On this target, the most distinctive residue of the site is an arginine: positively charged, yet with valines and a histidine close by. A binder here has to satisfy a charge and a greasy surface almost side by side. The target is a DUF6978 family protein from Lactobacillaceae, and the binder is a small helical protein of 83 residues.

Target sequence: MEQTLTQMINDLKKLITNNPDLIELPQHGQKICNHATSNSYEYLVDFTRNGHKVKKFTLQLRDGVNKSQVLIRLDVIGPEHSNPHGNYDYSDKVILTPHIHFADFPDYGVKVAFNLDDPYVKMGLIGDDLDNTKKIVQEFLKKINVANRLSLNIFDPEETSLNV

Starting binder sequence: SELTEFEFDNMLNVFEDVKAPQFAAALGGDPDVAEFLALLREFARRYRKKGDGEEDSEEDRALFRRLMELYERLLRKYQRRQQ

The two are predicted to dock like this:
């Protein structure tokens, strides 16, 4: 039900718990899954780097109990997304990365991708920021309401990979 | 129909984080579980390590077909155990 999805997406005080000091970003070919909790729910916060067909870097929030349920997915670098036909502003558009999906988008959920500058998205990422991996991660953690985000050090073992 | 890159990535996450642990816990000792885990590990490794623009090989497609065959068999066995 979309109400539960919206409650999880907007849940305010998520805390990264598996390593409260450090977010380590993946090397190429890795998925790193972090755990987060609030008073109400458990979550997974995933970072993935791969190169299947097109180089990809993805950040996502999942339900920590129903681990098949993606809540928010930010594709920083990756293949374009074709939005399905429907009754919404981005019907039938091809959306290049970076783009973001929301599980609670009415009727379509994660099937629809948004450009990051869309008013629906409400993230603080601006043009040149997209070359700054650590800022991208911090803005994603802010978007999903990770309350301890400022106490986390972000380590990127491939600091030049997004620029290549 | 064809899976989008989003759907494919999510399927791998589900296999690794949900289905593999469920099958291992519920069906441990079944040879199909051991083969599924090995194929999933190898397929995910190949998928995530591919270079930009590298196409799927016949070997990749054969691995995927076998992985899906095992998944479907294990899913039926798992569902019977849960009832």
């Amino acid at each position: 039900m979309e109400q539960t999805l919206t409650q999880m997406i907007n849940d305010l005080k998520k805390l990264i718990t598996n390593n409260p000091d450090l977010i380590e970003l993946p090397q190429h070919g890795q998925k790193i899954c972090n755990h987060a909790t609030s008073n109400s729910y458990e979550y997974l916060v995933d970072f993935t780097r791969n190169g299947h067909k097109v180089k990809k870097f993805t950040l996502q929030l999942r339900d920590g109990v129903n681990k098949s349920q993606v809540l928010i997915r930010l594709d920083v670098i990756g293949p374009e997304h074709s939005n399905p036909h429907g009754n919404y502003d981005y019907s039938d558009k091809v959306i290049l990365t970076p783009h973001i999906h929301f599980a609670d988008f009415p009727d379509y959920g994660v099937k629809v991708a948004f450009n990051l500058d869309d008013p629906y998205v409400k993230m603080g990422l601006i043009g040149d920021d997209l070359d700054n991996t650590k800022k991208i991660v911090q803005e994603f953690l802010k978007k999903i309401n990770v309350a301890n985000r400022l106490s986390l050090n972000i380590f990127d073992p491939e600091e030049t990979s997004l620029n290549v | 129909s064809e899976l989008t890159e989003f759907e494919f990535d999510n399927m791998l996450n589900v296999f690794e984080d949900v289905k593999a642990p469920q099958f291992a816990a519920a069906l441990g000792g079944d040879p199909d579980v051991a083969e599924f885990l090995a194929l999933l590990r190898e397929f995910a490794r190949r998928y995530r390590k591919k270079g930009d623009g590298e196409e799927d090989s016949e070997e990749d497609r054969a691995l995927f077909r076998r992985l899906m065959e095992l998944y479907e068999r294990l899913l039926r066995k798992y569902q019977r155990r849960q009832q």

The structures are predicted, and each verdict on binding is computed from the modelled interface rather than measured. Whether any of these designs really binds is unknown.

The arginine is target R73, with target V70, H101 and V110 nearby. Around them lies much more positive charge: target K31, K56, R62, K67 and K111. In the starting design, binder helix 1 covers this area. Its F6 rests on the greasy patch, while its acids E5, D9, E16 and D17 pair with target lysines and arginines. Binder helix 2 and the loop after it run along target residues 28 to 55. This design is the first template, and each variant is compared with the best design so far.

## F6H

What happens when F6, in helix 1, becomes histidine? The replacement is predicted to diminish binding, so the template stays as it was. F6 lies against target V70, R73, H101 and V110. With H6 the interface is no longer modelled confidently, so no new contacts can be read. A likely reason is that histidine is more polar than phenylalanine and suits the valines less well.

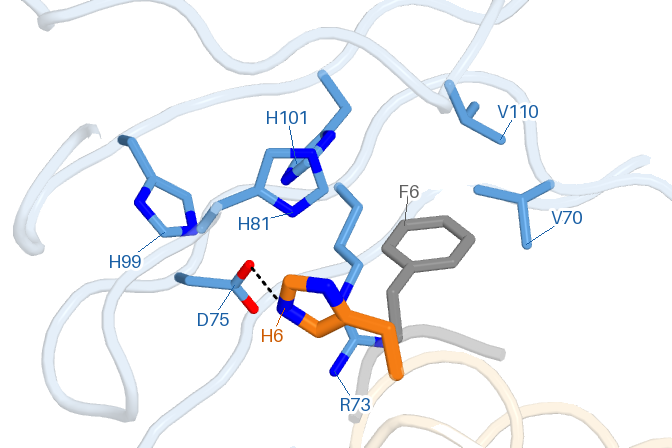
Close-up of F6H, with the old side chain in gray, the new one in orange and target residues V70, R73, D75, H81, H99, H101 and V110 in blue. Dashes in these pictures mark polar contacts in a single prediction; only those that persist from model to model count as bonds in the text.

## F6S with K50T

What if F6 becomes serine while K50, in the loop after helix 2, becomes threonine? Together, the two replacements are predicted to diminish binding greatly, and neither is kept. F6 covers the greasy patch, and K50 lies against target H52. Neither new residue has a reliable modelled position. Serine is small and polar, which probably leaves the patch poorly covered, but the pair was tried together, so the loss can't be divided between them.

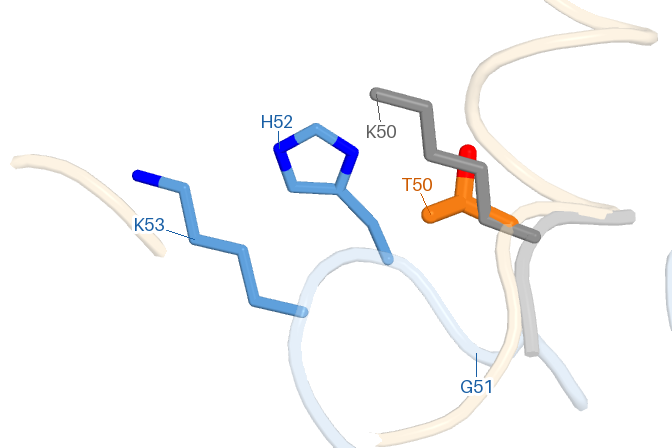
Close-up of K50T, from the variant that also carries F6S, beside target residues G51, H52 and K53.

## N10G

How much does N10 matter, one helical turn along from F6? Replacing it with glycine is predicted to diminish binding, and the template is unchanged. N10 has only marginal contact with target S68 and V70, so little is there to lose. After the replacement the model gives no dependable view of the interface. Glycine has no side chain to offer, but such slight contacts don't really explain the result.

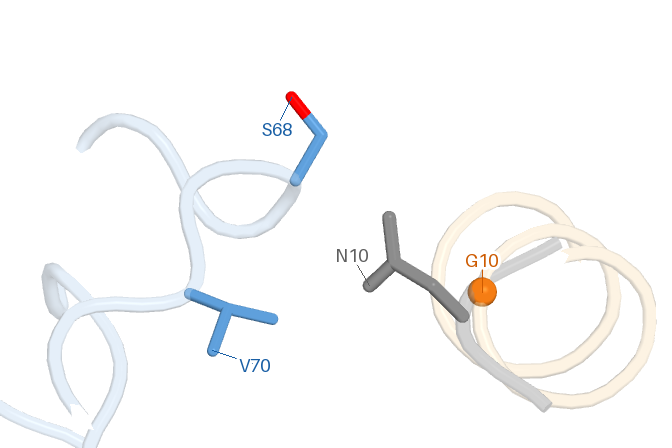
Close-up of N10G beside target residues S68 and V70.

## R48E

Can a negative charge replace a positive one at position 48, in helix 2? R48E is predicted to diminish binding and is not carried forward. R48 lies over target G29 and N50, shares a backbone hydrogen bond with target G51, and sits near target K31, a like charge. On charge alone glutamate should suit K31 better, yet the interface loses its confident placement. The contacts don't say why.

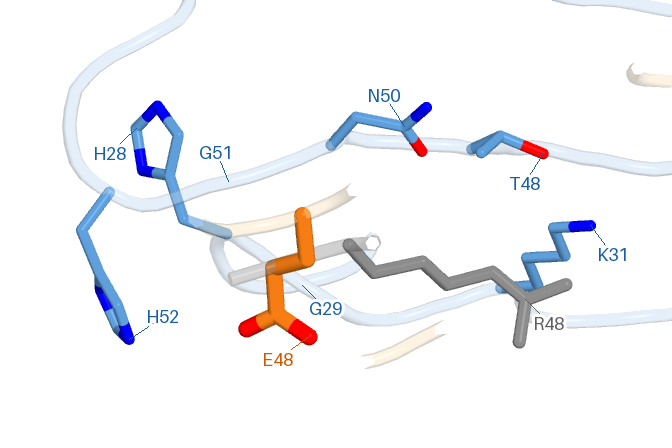
Close-up of R48E beside target residues H28, G29, K31, T48, N50, G51 and H52.

## F6P

Does proline serve at position 6? This variant, too, is predicted to diminish binding, and F6 remains in the template. The phenylalanine reaches target V70, R73, H101 and V110, whereas P6 comes with no trustworthy pose. Proline is nonpolar but much smaller than phenylalanine, so it may simply cover too little of the patch.

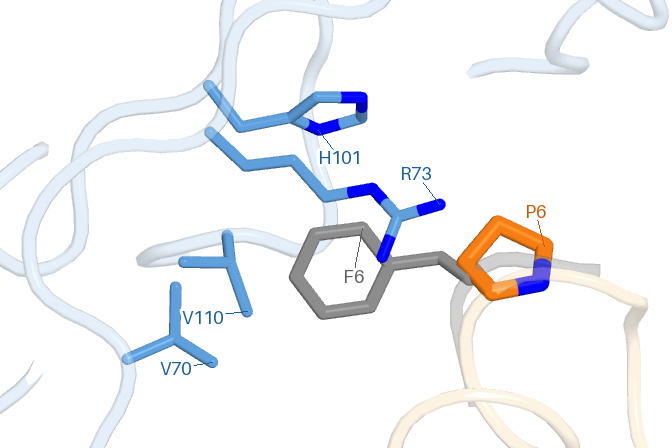
Close-up of F6P beside target residues V70, R73, H101 and V110.

## F6L

And leucine, greasy but not aromatic? F6L is predicted to boost binding, and it is carried forward. L6 keeps the contacts with target R73, H101 and V110 and gives up the one with V70. Nearby, binder E7 gains a salt bridge with target K111, and the side chain of binder N10 gains a hydrogen bond to the backbone of target S68. Leucine is nonpolar and more compact than phenylalanine, which perhaps lets its neighbors settle closer to the target.

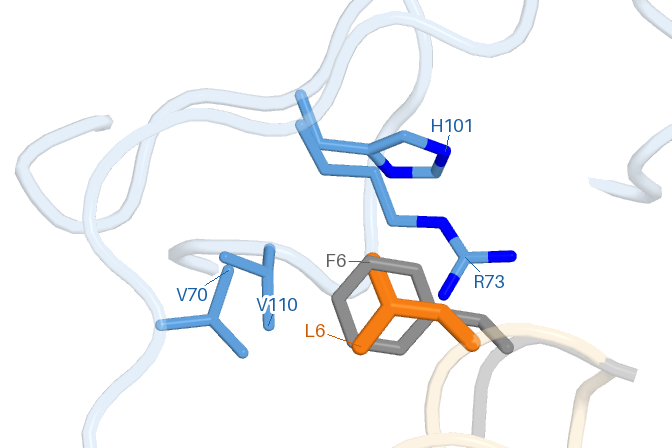
Close-up of F6L beside target residues V70, R73, H101 and V110.

## R48Q

With L6 in the template, what does an uncharged polar residue do at position 48? Binding is predicted to diminish greatly with R48Q, so R48 stays. In the template, R48 touches target G29, K31 and N50 and keeps its backbone bond with target G51. Glutamine removes the like charge near K31, but the binder is no longer placed with confidence. Easing that repulsion is evidently not enough here, and the contacts offer no further explanation.

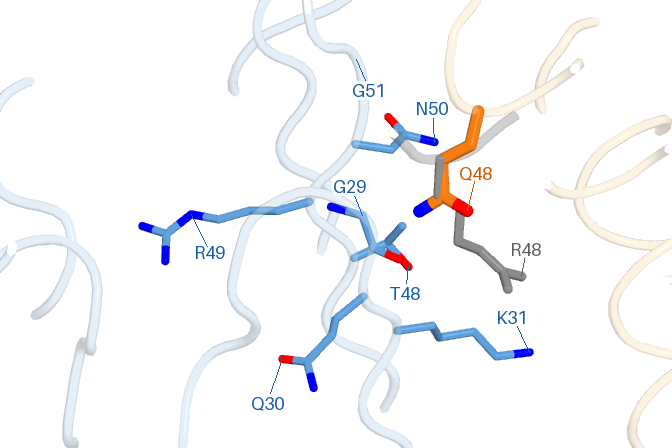
Close-up of R48Q beside target residues G29, Q30, K31, T48, R49, N50 and G51.

## R48L

What if position 48 is greasy instead? R48L is predicted to boost binding and joins the template. L48 rests on target G29 and Q30 and keeps the backbone hydrogen bond with target G51. The change has a cost elsewhere: binder D17 loses its salt bridge with target K31. Leucine ends the like-charge contact with K31, but so did glutamate and glutamine, so its nonpolar character is the likelier advantage.

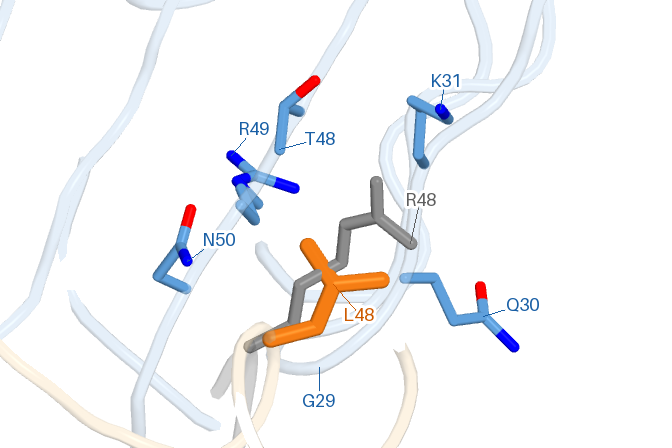
Close-up of R48L beside target residues G29, Q30, K31, T48, R49 and N50.

## L6E

Could an acid at position 6 exploit the positive charge of target R73? L6E is predicted to diminish binding greatly, and the template keeps its leucine. L6 touches R73 but also target H101 and V110. With E6, the model settles on no clear arrangement. A charged side chain is probably a poor match for the greasy part of this patch, whatever attraction R73 offers.

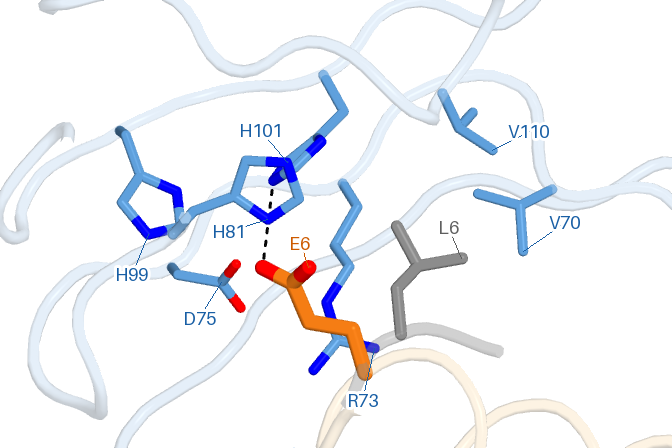
Close-up of L6E beside target residues V70, R73, D75, H81, H99, H101 and V110.

## D9E

Is a longer acid as good as a shorter one at position 9? D9E keeps the charge, but it is predicted to diminish binding greatly and is set aside. E9 still forms salt bridges with target K56 and R73. It loses the closer packing against R73, and binder T4 loses its contact with target H81. The extra length may disturb a snug fit, though these losses look small beside so large a drop.

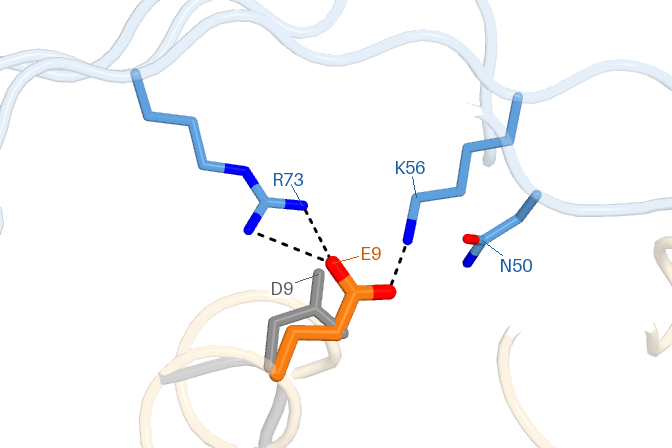
Close-up of D9E beside target residues N50, K56 and R73.

## K49Q

What does glutamine do at position 49, near the end of helix 2? K49Q is predicted to boost binding, and the template takes it up. K49 only grazes target G29, G51 and H52. The side chain of Q49 instead makes a hydrogen bond to the backbone of target G29. That added polar contact is a plausible reason for the gain.

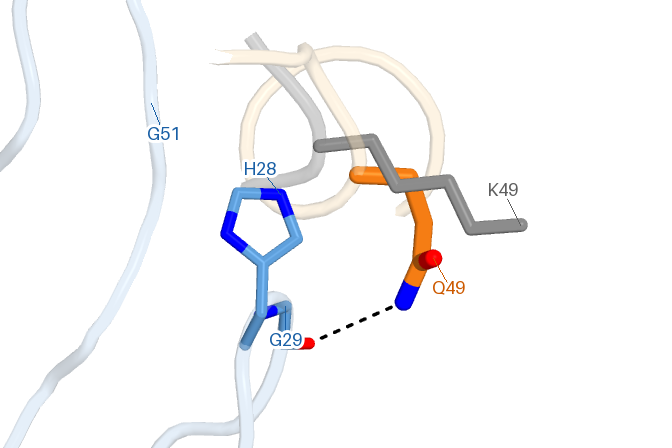
Close-up of K49Q beside target residues H28, G29 and G51.

## L6Y

Would a large aromatic ring with a hydroxyl group suit position 6? The prediction is that L6Y greatly diminishes binding, so L6 is retained. The leucine's contacts are with target R73, H101 and V110, and the tyrosine has no confidently modelled counterpart to them. Tyrosine is bulkier and more polar than leucine, and either property could make it fit badly.

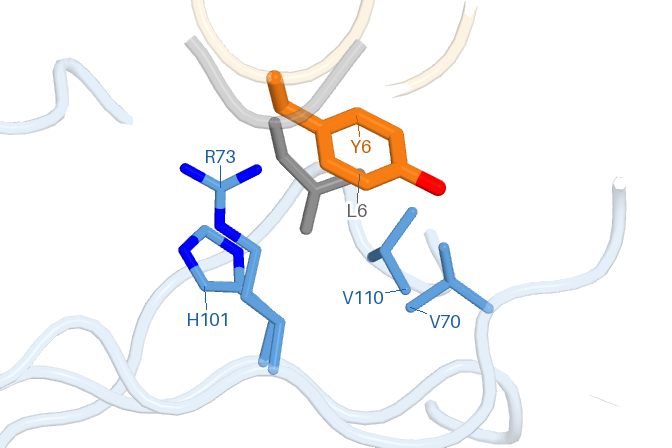
Close-up of L6Y beside target residues V70, R73, H101 and V110.

## L6M

Is any flexible, greasy side chain enough at position 6? L6M is predicted to diminish binding, and the template does not change. M6 touches the same target residues as L6: R73, H101 and V110. The differences are around it. Binder T4 loses target H81, E7 loses its salt bridge with target K111, and N10 no longer rests on target V70. Methionine's longer, differently shaped side chain may shift these neighbors slightly.

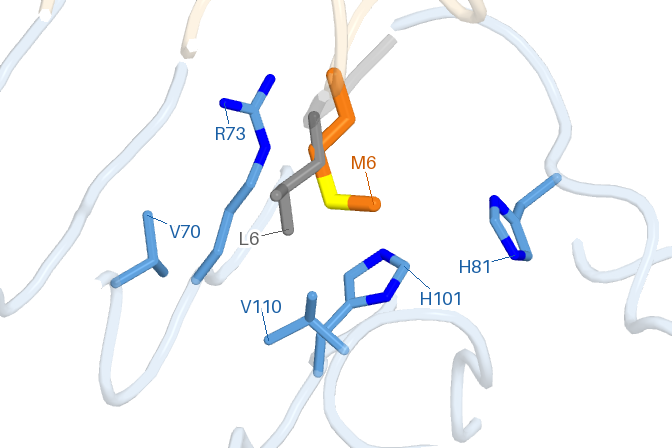
Close-up of L6M beside target residues V70, R73, H81, H101 and V110.

## N13Y

Can a bigger residue at position 13, in the middle of helix 1, gather more contacts? N13Y does, but it is predicted to diminish binding and is not kept. N13 has a hydrogen bond to target K31 and rests on target R62. Y13 lies over target K31, D46 and R62 and bonds to target T48. Helix 2 shifts as well: L48 gains contacts with target Q30, K31 and G51 but leaves N50, Y47 leaves target H52, and K50 loses its backbone bond to target H28. Tyrosine's bulk may force this rearrangement.

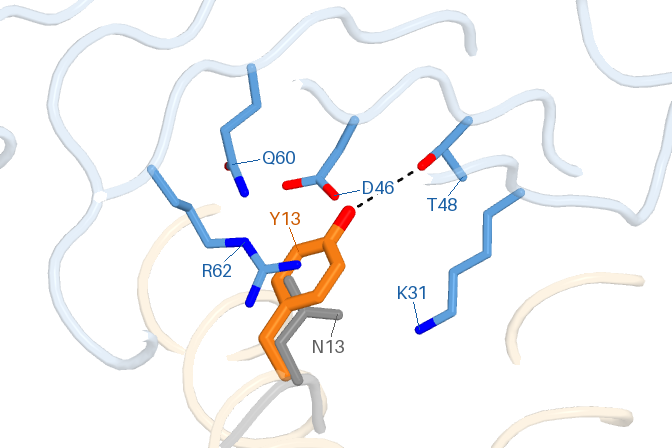
Close-up of N13Y beside target residues K31, D46, T48, Q60 and R62.

## D17N

Does position 17 need its charge, or only its shape? D17N, nearly the same size but neutral, is predicted to diminish binding greatly, and D17 stays in the template. The aspartate forms a salt bridge with target R62 and lies against target K67. The asparagine variant gives no confident interface. Losing a negative charge beside two positive residues is the likely reason.

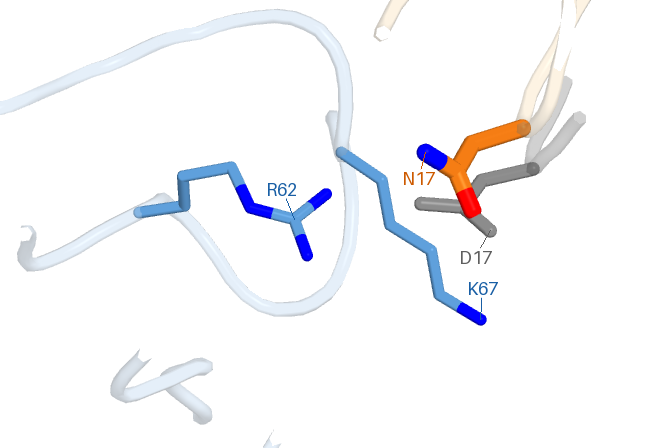
Close-up of D17N beside target residues R62 and K67.

## L6Q

What about a neutral polar side chain at position 6? L6Q is predicted to diminish binding greatly, and the template holds on to L6. The leucine covers target R73, H101 and V110, while Q6 has no pose worth reading. Glutamine carries no charge, so polarity alone may be enough to spoil the match with this patch.

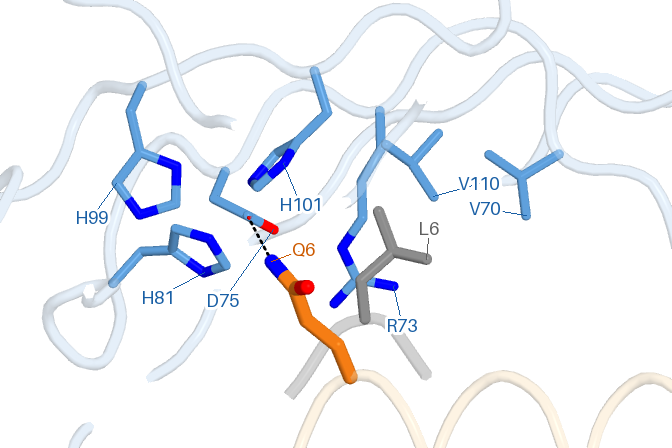
Close-up of L6Q beside target residues V70, R73, D75, H81, H99, H101 and V110.

## E5D with L74A

What happens when E5, at the start of helix 1, is shortened to aspartate and L74, in helix 3, becomes alanine? The pair is predicted to boost binding, and both replacements are carried forward. E5 pairs with target K56 and touches target P79. D5 keeps both contacts and adds a salt bridge with target R73, despite sitting near the like charge of target D75. Position 74 has no steady target contact before or after. In helix 2, L48 regains target Q30 and its backbone bond with G51 but leaves N50, while Y47 loses H52 and K50 loses its backbone bond to H28. The new salt bridge may help, but no variant separates the two replacements.

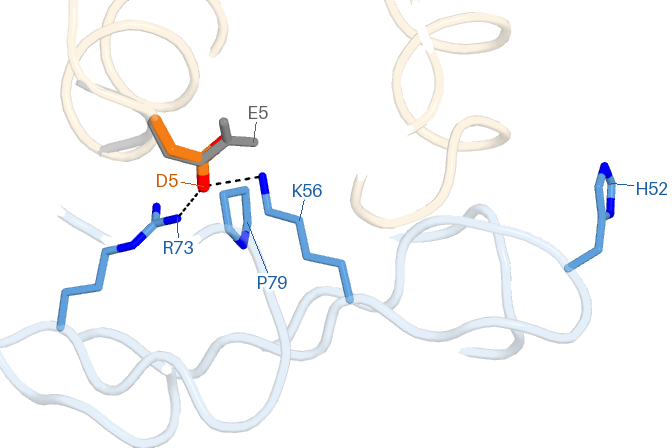
Close-up of E5D, from the variant that also carries L74A, beside target residues H52, K56, R73 and P79.

## E16D with D17Q

Can the acids at positions 16 and 17 be changed together, with E16 shortened and D17 made neutral? E16D with D17Q is predicted to diminish binding greatly, and neither is kept. In the template, E16 pairs with target K31 and D17 with target R62. D16 pairs with both, while Q17 lies on target N66 and K67 and bonds to the backbone of K67. The whole binder, however, adopts a different pose. Losing the charge at position 17 may contribute, but the two replacements can't be judged separately.

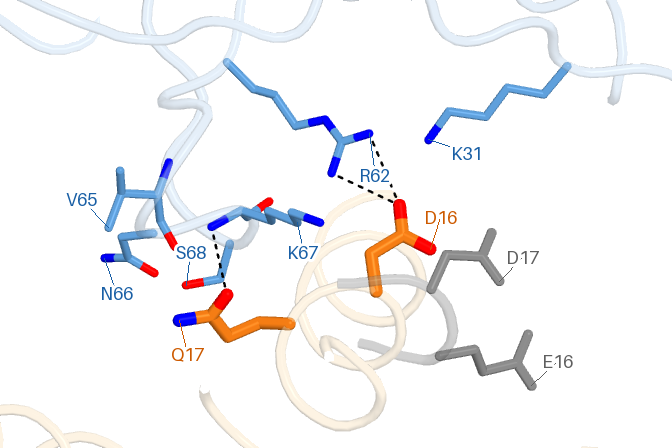
Close-up of E16D and D17Q, with the old binder laid onto the new pose, beside target residues K31, R62, V65, N66, K67 and S68.

## The best design

The best design is therefore the template that entered that last comparison. It carries E5D, F6L, R48L, K49Q and L74A, and its predicted binding is far better than that of the starting design.

Final binder sequence: SELTDLEFDNMLNVFEDVKAPQFAAALGGDPDVAEFLALLREFARRYLQKGDGEEDSEEDRALFRRLMELYERALRKYQRRQQ

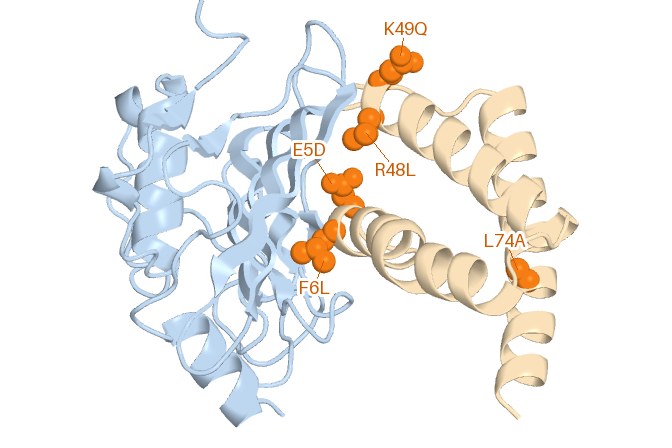
The whole final complex, with the target in pale blue, the binder in pale orange and the side chains that differ from the start as orange spheres.

## What this target wants from a binder

The predictions favor a helix that sets one compact greasy residue among several acids. At binder position 6, leucine is the best choice tried against target R73, H101 and V110. Phenylalanine and methionine do less well, and polar, charged or small replacements fare no better, though serine was tried only alongside K50T.

Around that leucine, the predictions favor short acids facing the target's positive charges. D9 serves K56 and R73, and even glutamate is a poor substitute. D17 serves R62, and its charge appears to matter. D5 reaches K56 and R73, but its benefit was never separated from L74A. E16 pairs with K31, and its shorter form was tested only together with a change at position 17. N10 and N13 are best left alone: glycine at 10 and tyrosine at 13 both lower predicted binding, the latter despite gaining contacts.

On helix 2, position 48 favors leucine, beside target G29 and Q30, over arginine, glutamate or glutamine. Position 49 favors glutamine over lysine, perhaps through the backbone of G29, although that bond is not among the steady contacts of the final model.

The things to avoid are polar groups on the greasy patch, lost negative charge opposite R62, and the assumption that a bigger side chain or a longer list of contacts means better predicted binding.